# A minibinder against a HicB family antitoxin

The target is a HicB family antitoxin from a type II toxin-antitoxin system of the Terrabacteria group. Its site consists of a β-strand and nearby helices, bound here by a 71-residue minibinder. All structures and effects on binding are computed, and none has been tested by experiment.

Target sequence: MDLQYTLEVRHDEDGWFARVLELPGCMTWAHTFEELGPMIEDAQRGWIEDALENGDPVPEPRPDEGYSGKVNLRMPRSLHRDLAHRAEQEGVSLNQVMITALARSVGAER

Starting binder sequence: GPFFGGEFVSAEVDLSELIKKYSKEDTSKILSILDALNKMTDKEYYETMEEYSKNKKKVINVFEYISLLLQ

Predicted starting complex, target first:
């Protein structure tokens, strides 16, 4: 199964950009997001193959203290309160309520 | 509602469970929603939340509403 490296993904006027944070210089750009996934997987594979060919170490996929997979989400205080109340009612973390709501919004969860 | 002054808070979302649990395609859609939220001005966010309130029955949550705006 694939290594779980950390991706930085951005969207701008020119398209979609992705880079693999643990693999310096491993990045790609695509016109559509659907293209981005296969392209970054290919870039990741090429990077690892090149490192092995040169006898360089392949970094392990690990969050460090400077990166935890967390992102900041700005929201109105009232929305935060509603989500926190739902988390309390369900007996789960606020983070879990937010992840589930996001996953449902894109059809990945029921 | 009578929300004045545009007071906002910052909440951290730990995406590690999301990335482990859902496909790269679904994760990408979620990241687009988060990026849109982070780029909104306070005025745009307030206006978006006001319009969301009028359309709550048409979507399952606020994040789906924002996703539709991105299309």
């Amino acid at each position: 199964m694939d290594l779980q490296y950390t991706l930085e993904v951005r969207h701008d006027e020119d398209g979609w950009f992705a880079r693999v944070l643990e693999l310096p210089g491993c990045m790609t750009w695509a016109h559509t997001f659907e293209e981005l996934g296969p392209m970054i997987e290919d870039a990741q594979r090429g990077w690892i193959e090149d490192a092995l060919e040169n006898g360089d170490p392949v970094p392990e996929p690990r969050p460090d203290e400077g990166y935890s997979g967390k992102v900041n989400l700005r929201m109105p205080r009232s929305l935060h309160r509603d989500l926190a109340h739902r988390a309390e009612q369900e007996g789960v973390s606020l983070n879990q309520v937010m992840i589930t709501a996001l996953a449902r919004s894109v059809g990945a969860e029921r | 509602g009578p929300f004045f002054g545009g007071e906002f808070v910052s909440a951290e979302v730990d995406l590690s469970e999301l990335i482990k649990k859902y496909s790269k395609e679904d994760t990408s859609k979620i990241l687009s929603i988060l990026d849109a939220l982070n780029k909104m001005t306070d005025k745009e966010y307030y206006e978006t939340m006001e319009e969301y309130s009028k359309n709550k029955k048409k979507v399952i949550n606020v994040f789906e509403y924002i996703s539709l705006l991105l299309q």

The binder's strand pairs with the target strand spanning Lys70 to Pro76, while its helices cover target residues including Leu73, Ile99 and Leu102. Each mutant is compared with the current lead, the best design so far.

## The paired strand and flanking helices

There is reason to expect that Leu15Trp with Glu25Phe makes binding weaker. Binder Leu15 rests against target Val71, while Glu25 has no stable contact. The mutant cannot be placed reliably, possibly because tryptophan is too bulky for the end of the paired strand.

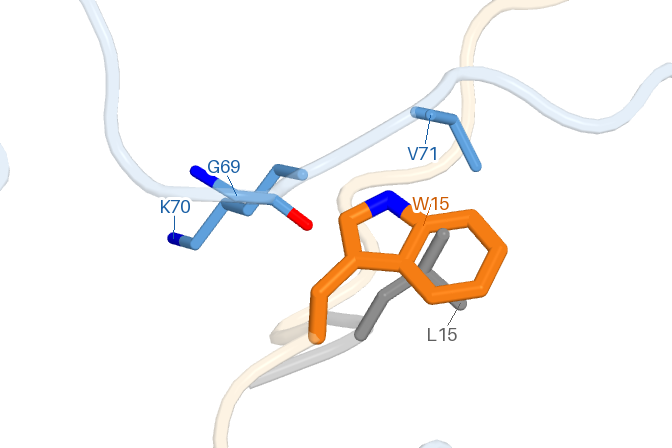
Leu15Trp, overlaid on the earlier pose, with the old side chain gray, the new one orange and target Gly69, Lys70 and Val71 blue. These views use one predicted model apiece and draw its polar contacts as dashes; the discussion ignores those that don't recur across predictions.

Glu7Tyr with Asp14Gln in the binder — predicted to weaken binding greatly. The original residues bracket the strand, making backbone hydrogen bonds to target Arg77 and Asn95 respectively, and Asp14 also lies against target Lys70. No dependable pose emerges. Backbone bonds could survive either mutation, so the contacts leave the loss unexplained.

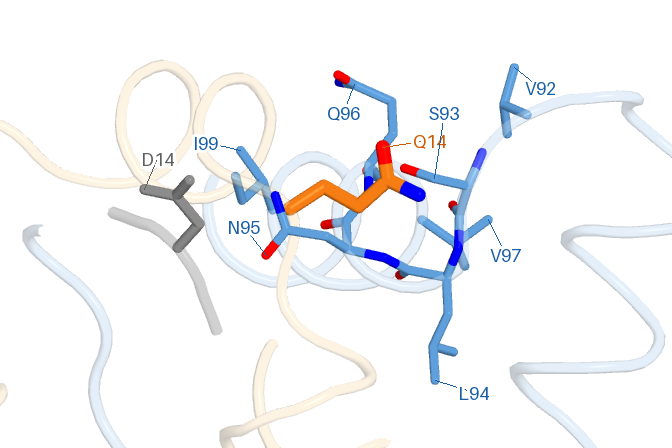
Asp14Gln, overlaid on the earlier pose, near target Asn95, Gln96 and Ile99.

Introduced into the current lead, Val13Glu with Asp26Ser produces a large predicted loss in binding. Binder Val13 sits against target Leu73 and Met98, and Asp26 meets target Ala108. The new pose is uncertain, but burying a carboxylate among nonpolar side chains is a plausible cost.

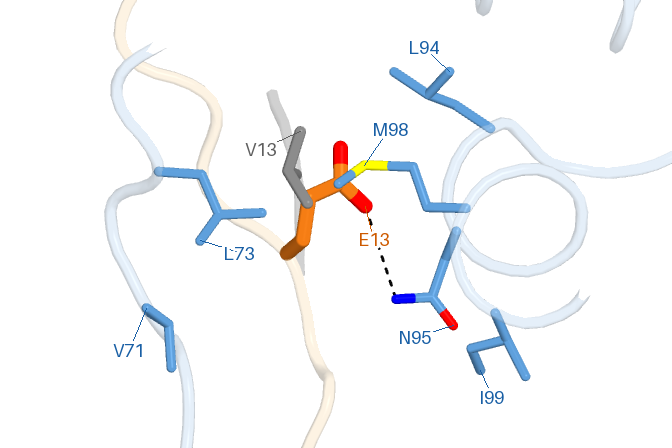
Val13Glu among target Val71, Leu73, Met98 and Ile99.

When Glu7Trp and Val13Ser enter the current lead, modelled binding is greatly weakened. Again there is no reliable pose. Serine, like glutamate, removes nonpolar surface from binder position 13, suggesting a hydrophobic requirement, although an aromatic residue at position 7 also recurs and may contribute.

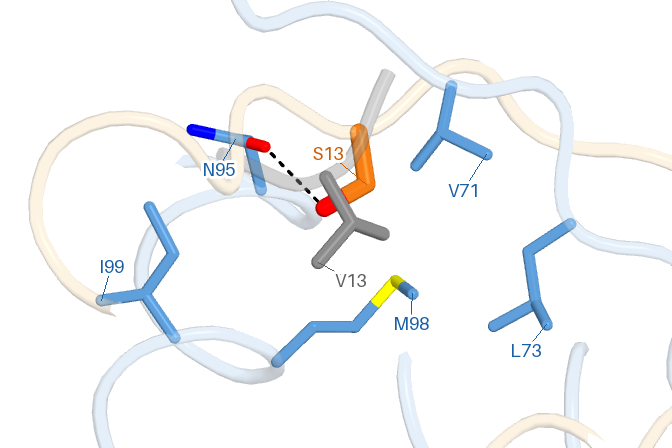
Val13Ser beside target Val71, Leu73 and Met98.

Introduced into the binder, Leu34Trp with Val62Tyr gives a lower predicted affinity. Binder Leu34 fits against target Leu73 and Leu102, and Val62 against target Leu79. Large rings may overfill these spaces, though the mutant's placement is too uncertain to tell.

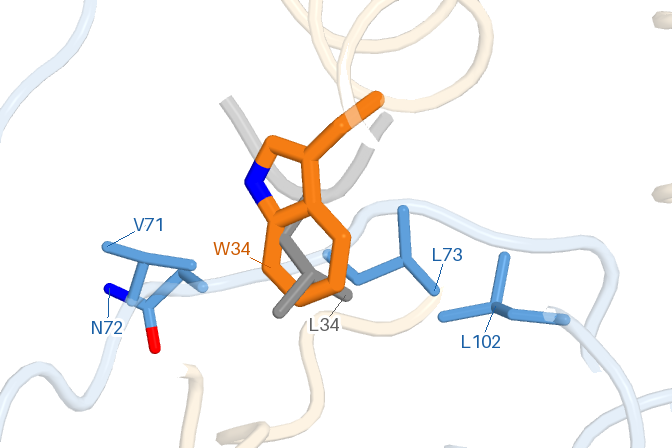
Leu34Trp near target Val71, Leu73 and Leu102.

## The second and third binder helices

As for Ser28Glu, the binder is predicted to end up binding far better. Serine has no lasting contact, whereas the longer glutamate reaches target Met1, Phe33 and Tyr67, hydrogen-bonding to Tyr67 and the Met1 backbone. Binder Leu15 also gains packing along target Tyr67 to Gly69, suggesting that this loop is held more closely. This single mutant becomes the current lead.

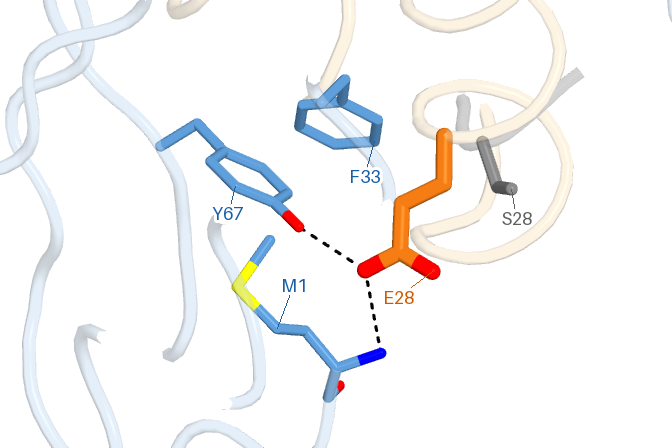
Ser28Glu with target Met1, Phe33 and Tyr67, the old binder overlaid on the new pose.

There is reason to expect that Thr41Tyr with Met49Leu makes binding much weaker. Binder Thr41 only grazes target Arg74, while Met49 lies against target Pro76. No trustworthy pose results; the bulky ring or the branched leucine may fit poorly here.

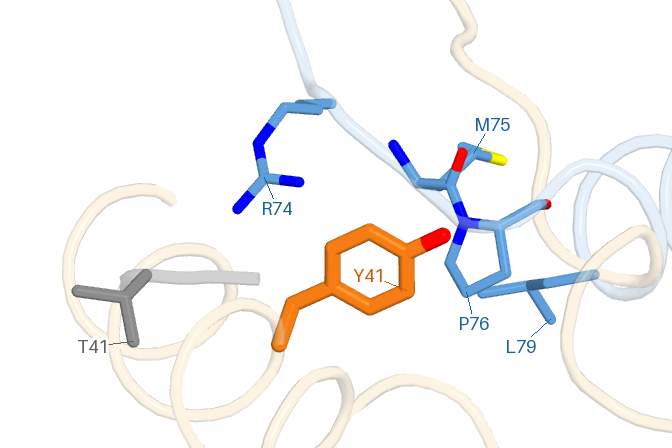
Thr41Tyr, overlaid on the earlier pose, near target Arg74, Met75 and Pro76.

Leu34Ile with Asp35Asn in the binder — predicted to leave binding about as it is. Ile34 keeps target Val71 and Leu73 but loses Leu102. Asn35 stays against target Trp16 and Phe33, trading hydrogen bonds to them for one to target Glu34. These and other shifts appear to balance, and neither mutation is kept.

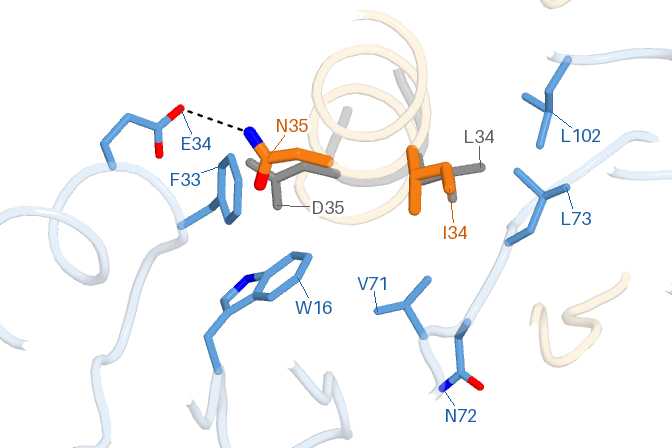
Leu34Ile and Asp35Asn with target Trp16, Phe33, Glu34, Val71, Leu73 and Leu102.

## The binder strand and its surroundings

Introduced into the current lead, Val9Phe with Glu17Phe produces a large loss in computed binding. Binder Val9 pairs with the backbone of target Met75 and tucks against Arg77 and His80, while binder Glu17 touches target Ile99. The mutant has no credible pose, perhaps because a ring at position 9 crowds the strand pairing.

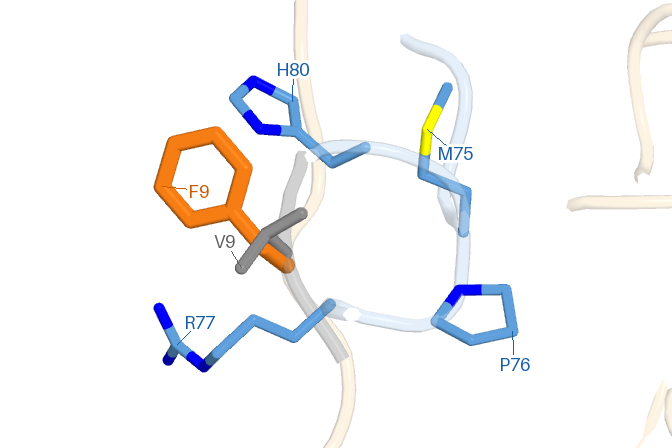
Val9Phe, overlaid on the earlier pose, beside target Met75, Arg77 and His80.

When Ser10Asn and Ile19Ser are introduced into the current lead, predicted binding improves. Both original residues make only marginal contact. Asn10 now hydrogen-bonds to target Asn72, and Ser19 to the backbone of target Tyr67. Binder Glu17 also exchanges packing against target Ile99 for a hydrogen bond to Asn95. Better polar matching at either mutated position could explain the gain, and both mutations are carried forward.

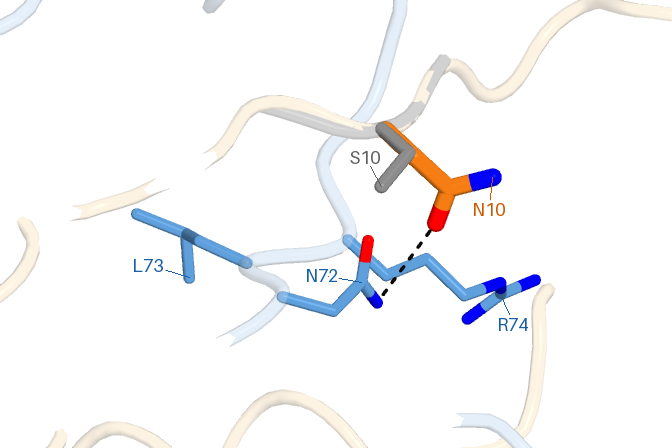
Ser10Asn beside target Asn72, Leu73 and Arg74.

Introduced into the binder, Gly6Leu with Ser32Thr leaves predicted affinity roughly conserved. Position 6 loses a backbone hydrogen bond to target Arg77 and merely brushes Pro76, while binder position 32 skims target Phe33 before and after. Both seem peripheral, and the lead is unchanged.

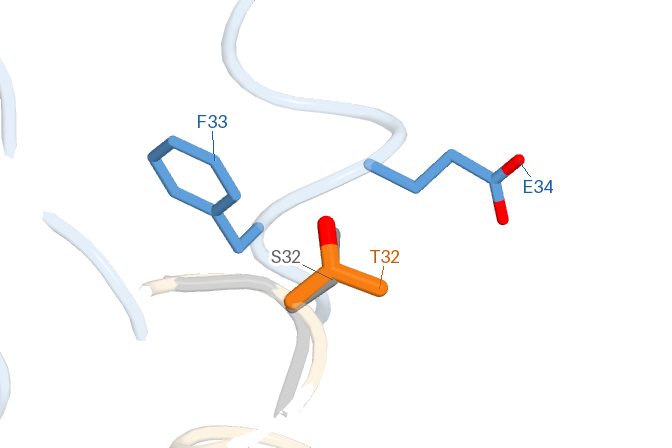
Ser32Thr near target Phe33 and Glu34.

## Around target Arg74 and Glu109

As for Lys39Asn with Tyr45Glu, the binder is expected to bind far worse. Position 39 makes little contact in either form. Binder Tyr45, however, covers target Met75 and Pro76 and hydrogen-bonds to the Arg74 backbone, and glutamate keeps none of this. Losing the ring is the likelier cause, though the pair does not isolate it.

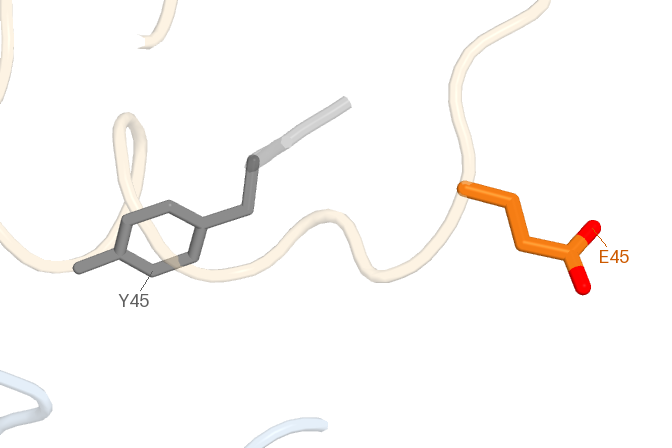
Tyr45Glu, with the old binder overlaid on the new pose and no target residue close enough to draw.

There is reason to expect that Asp42Leu with Ile60Met makes binding much weaker. Binder Asp42 forms a salt bridge with target Arg74, and Ile60 lightly touches target Arg104. Neither replacement holds a contact, and binder Asn10 also loses target Asn72. The missing charge pair is a reasonable explanation.

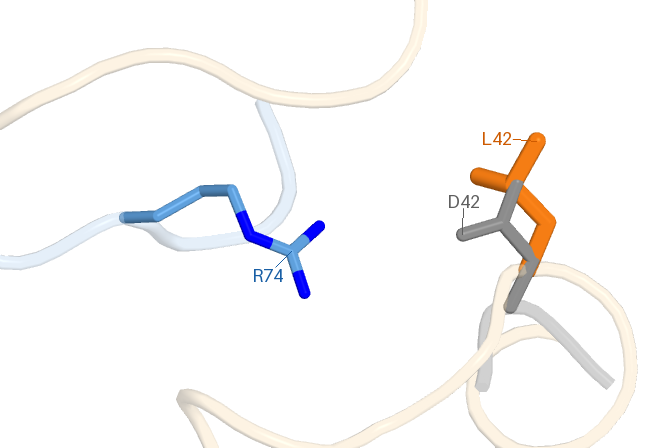
Asp42Leu beside target Arg74.

Tyr22Phe in the binder — predicted to weaken binding sharply. Tyr22 lies against target Ala103, Ala108 and Glu109 and hydrogen-bonds to Glu109. Removing only its hydroxyl leaves no reliable pose, which suggests that this bond helps anchor the binder at the target's C-terminal end.

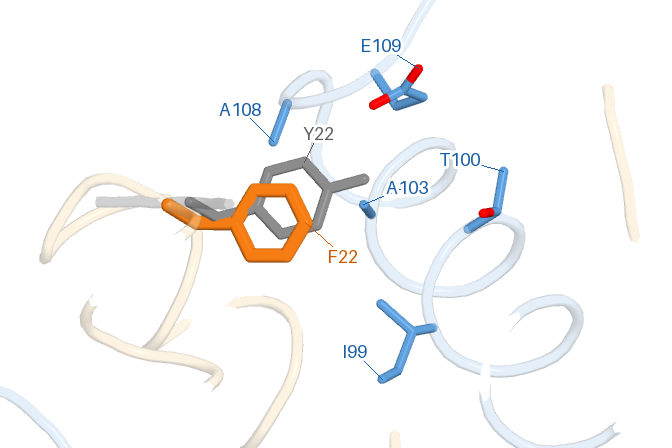
Tyr22Phe, overlaid on the earlier pose, near target Ala103, Ala108 and Glu109.

## Along the target strand

Introduced into the current lead, Glu12Leu with Asp14Phe produces a large predicted loss in binding. Binder Glu12 lies alongside target Lys70, and the Asp14 backbone bonds to target Asn95. The mutant's placement is unresolved; removing two acidic groups near a lysine may cost favorable electrostatics.

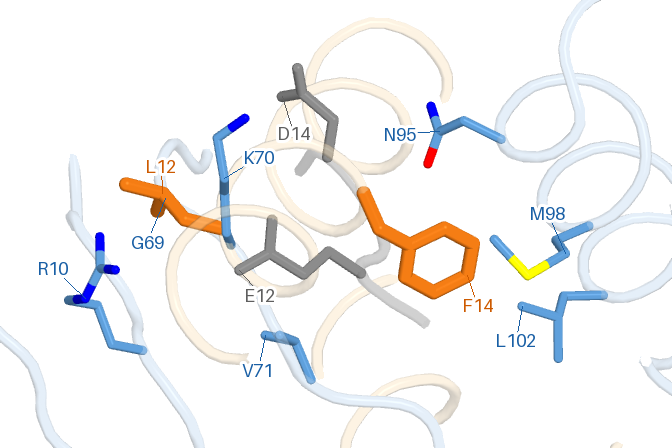
Glu12Leu and Asp14Phe, overlaid on the earlier pose, near target Lys70, Val71 and Asn95.

When Phe8Arg and Leu37Lys enter the current lead, modelled binding is severely weakened. Binder Phe8 spans target Arg74 to Pro76, and Leu37 meets target Leu73. No convincing pose remains. Both mutations replace hydrophobic packing with positive charge, probably a poor match for an already basic strand.

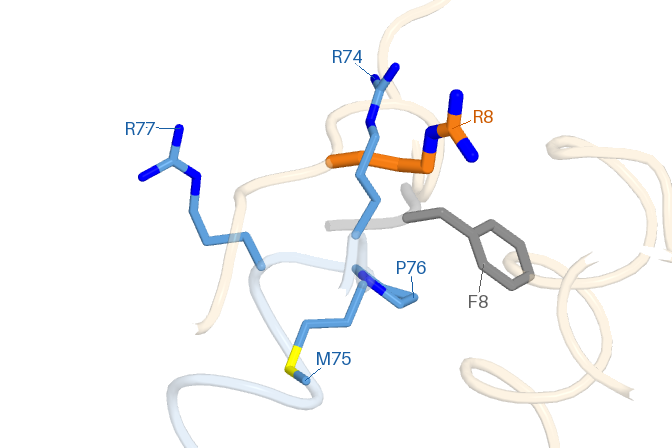
Phe8Arg beside target Arg74, Met75, Pro76 and Arg77.

## The fourth and first binder helices

Introduced into the binder, Val59Asp with Phe63Ile gives an improved predicted affinity. Val59 has no steady partner, whereas Asp59 just reaches target Arg104. Ile63 retains phenylalanine's contacts with target Leu79, Ala101 and Leu102, and binder Glu64 gains packing against target Ala101 and Arg104. A smaller side chain may let the helix settle, or the added charge may attract Arg104. Both mutations are kept, although binder Asn10 and Tyr45 lose their hydrogen bonds to the target.

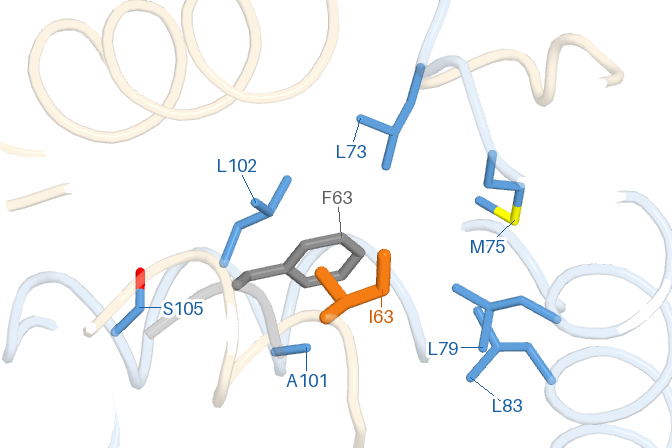
Phe63Ile among target Leu79, Ala101 and Leu102.

As for Leu15Pro with Ser16Val, the binder ends up with far worse predicted binding. Proline has no amide hydrogen, and Leu15's backbone bond to target Gly69 disappears, along with its packing against target Val9, Tyr67 and Ser68. Binder position 16 loses its faint contact, and Ser19 and Thr27 both lose target Tyr67. A looser hold on this loop probably explains the drop, and the lead stays.

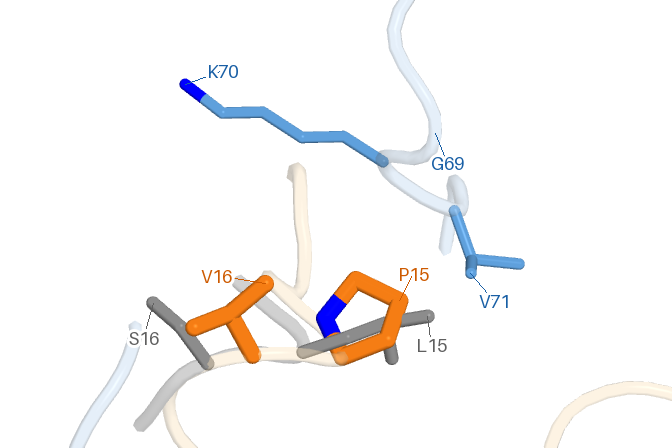
Leu15Pro and Ser16Val near target Gly69, Lys70 and Val71, the old binder overlaid on the new pose.

## The whole interface

The best design carries Ser10Asn, Ile19Ser, Ser28Glu, Val59Asp and Phe63Ile, and is predicted to bind far better than the start.

Final binder sequence: GPFFGGEFVNAEVDLSELSKKYSKEDTEKILSILDALNKMTDKEYYETMEEYSKNKKKDINVIEYISLLLQ

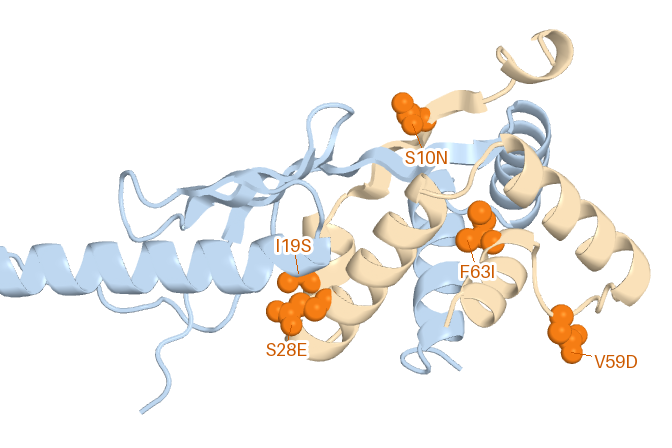
The final complex, with the target pale blue, the binder pale orange and side chains that differ from the start as orange spheres.

The predictions favor a binder strand paired with the backbone of target Val71, Leu73 and Met75, supported by hydrophobic packing. On the binder, that means compact valines at 9 and 13, aromatic rings at 8 and 45, leucines at 15 and 37, and leucine or isoleucine at 34. Most of these preferences are inferred from paired mutations.

Around that core, they favor well-matched polar groups. The clearest cases, each isolated by a single mutation, are binder Glu28 reaching target Tyr67 and the binder Tyr22 hydroxyl meeting target Glu109. Paired mutations also support acidic binder residues at 12 and 14 near target Lys70 and at 42 opposite target Arg74, along with binder Asn10 with Ser19, and Asp59 with Ile63.

The predictions disfavor charged or polar replacements in the hydrophobic contacts, large rings where aliphatic side chains already fit, and proline where the binder backbone bonds to target Gly69.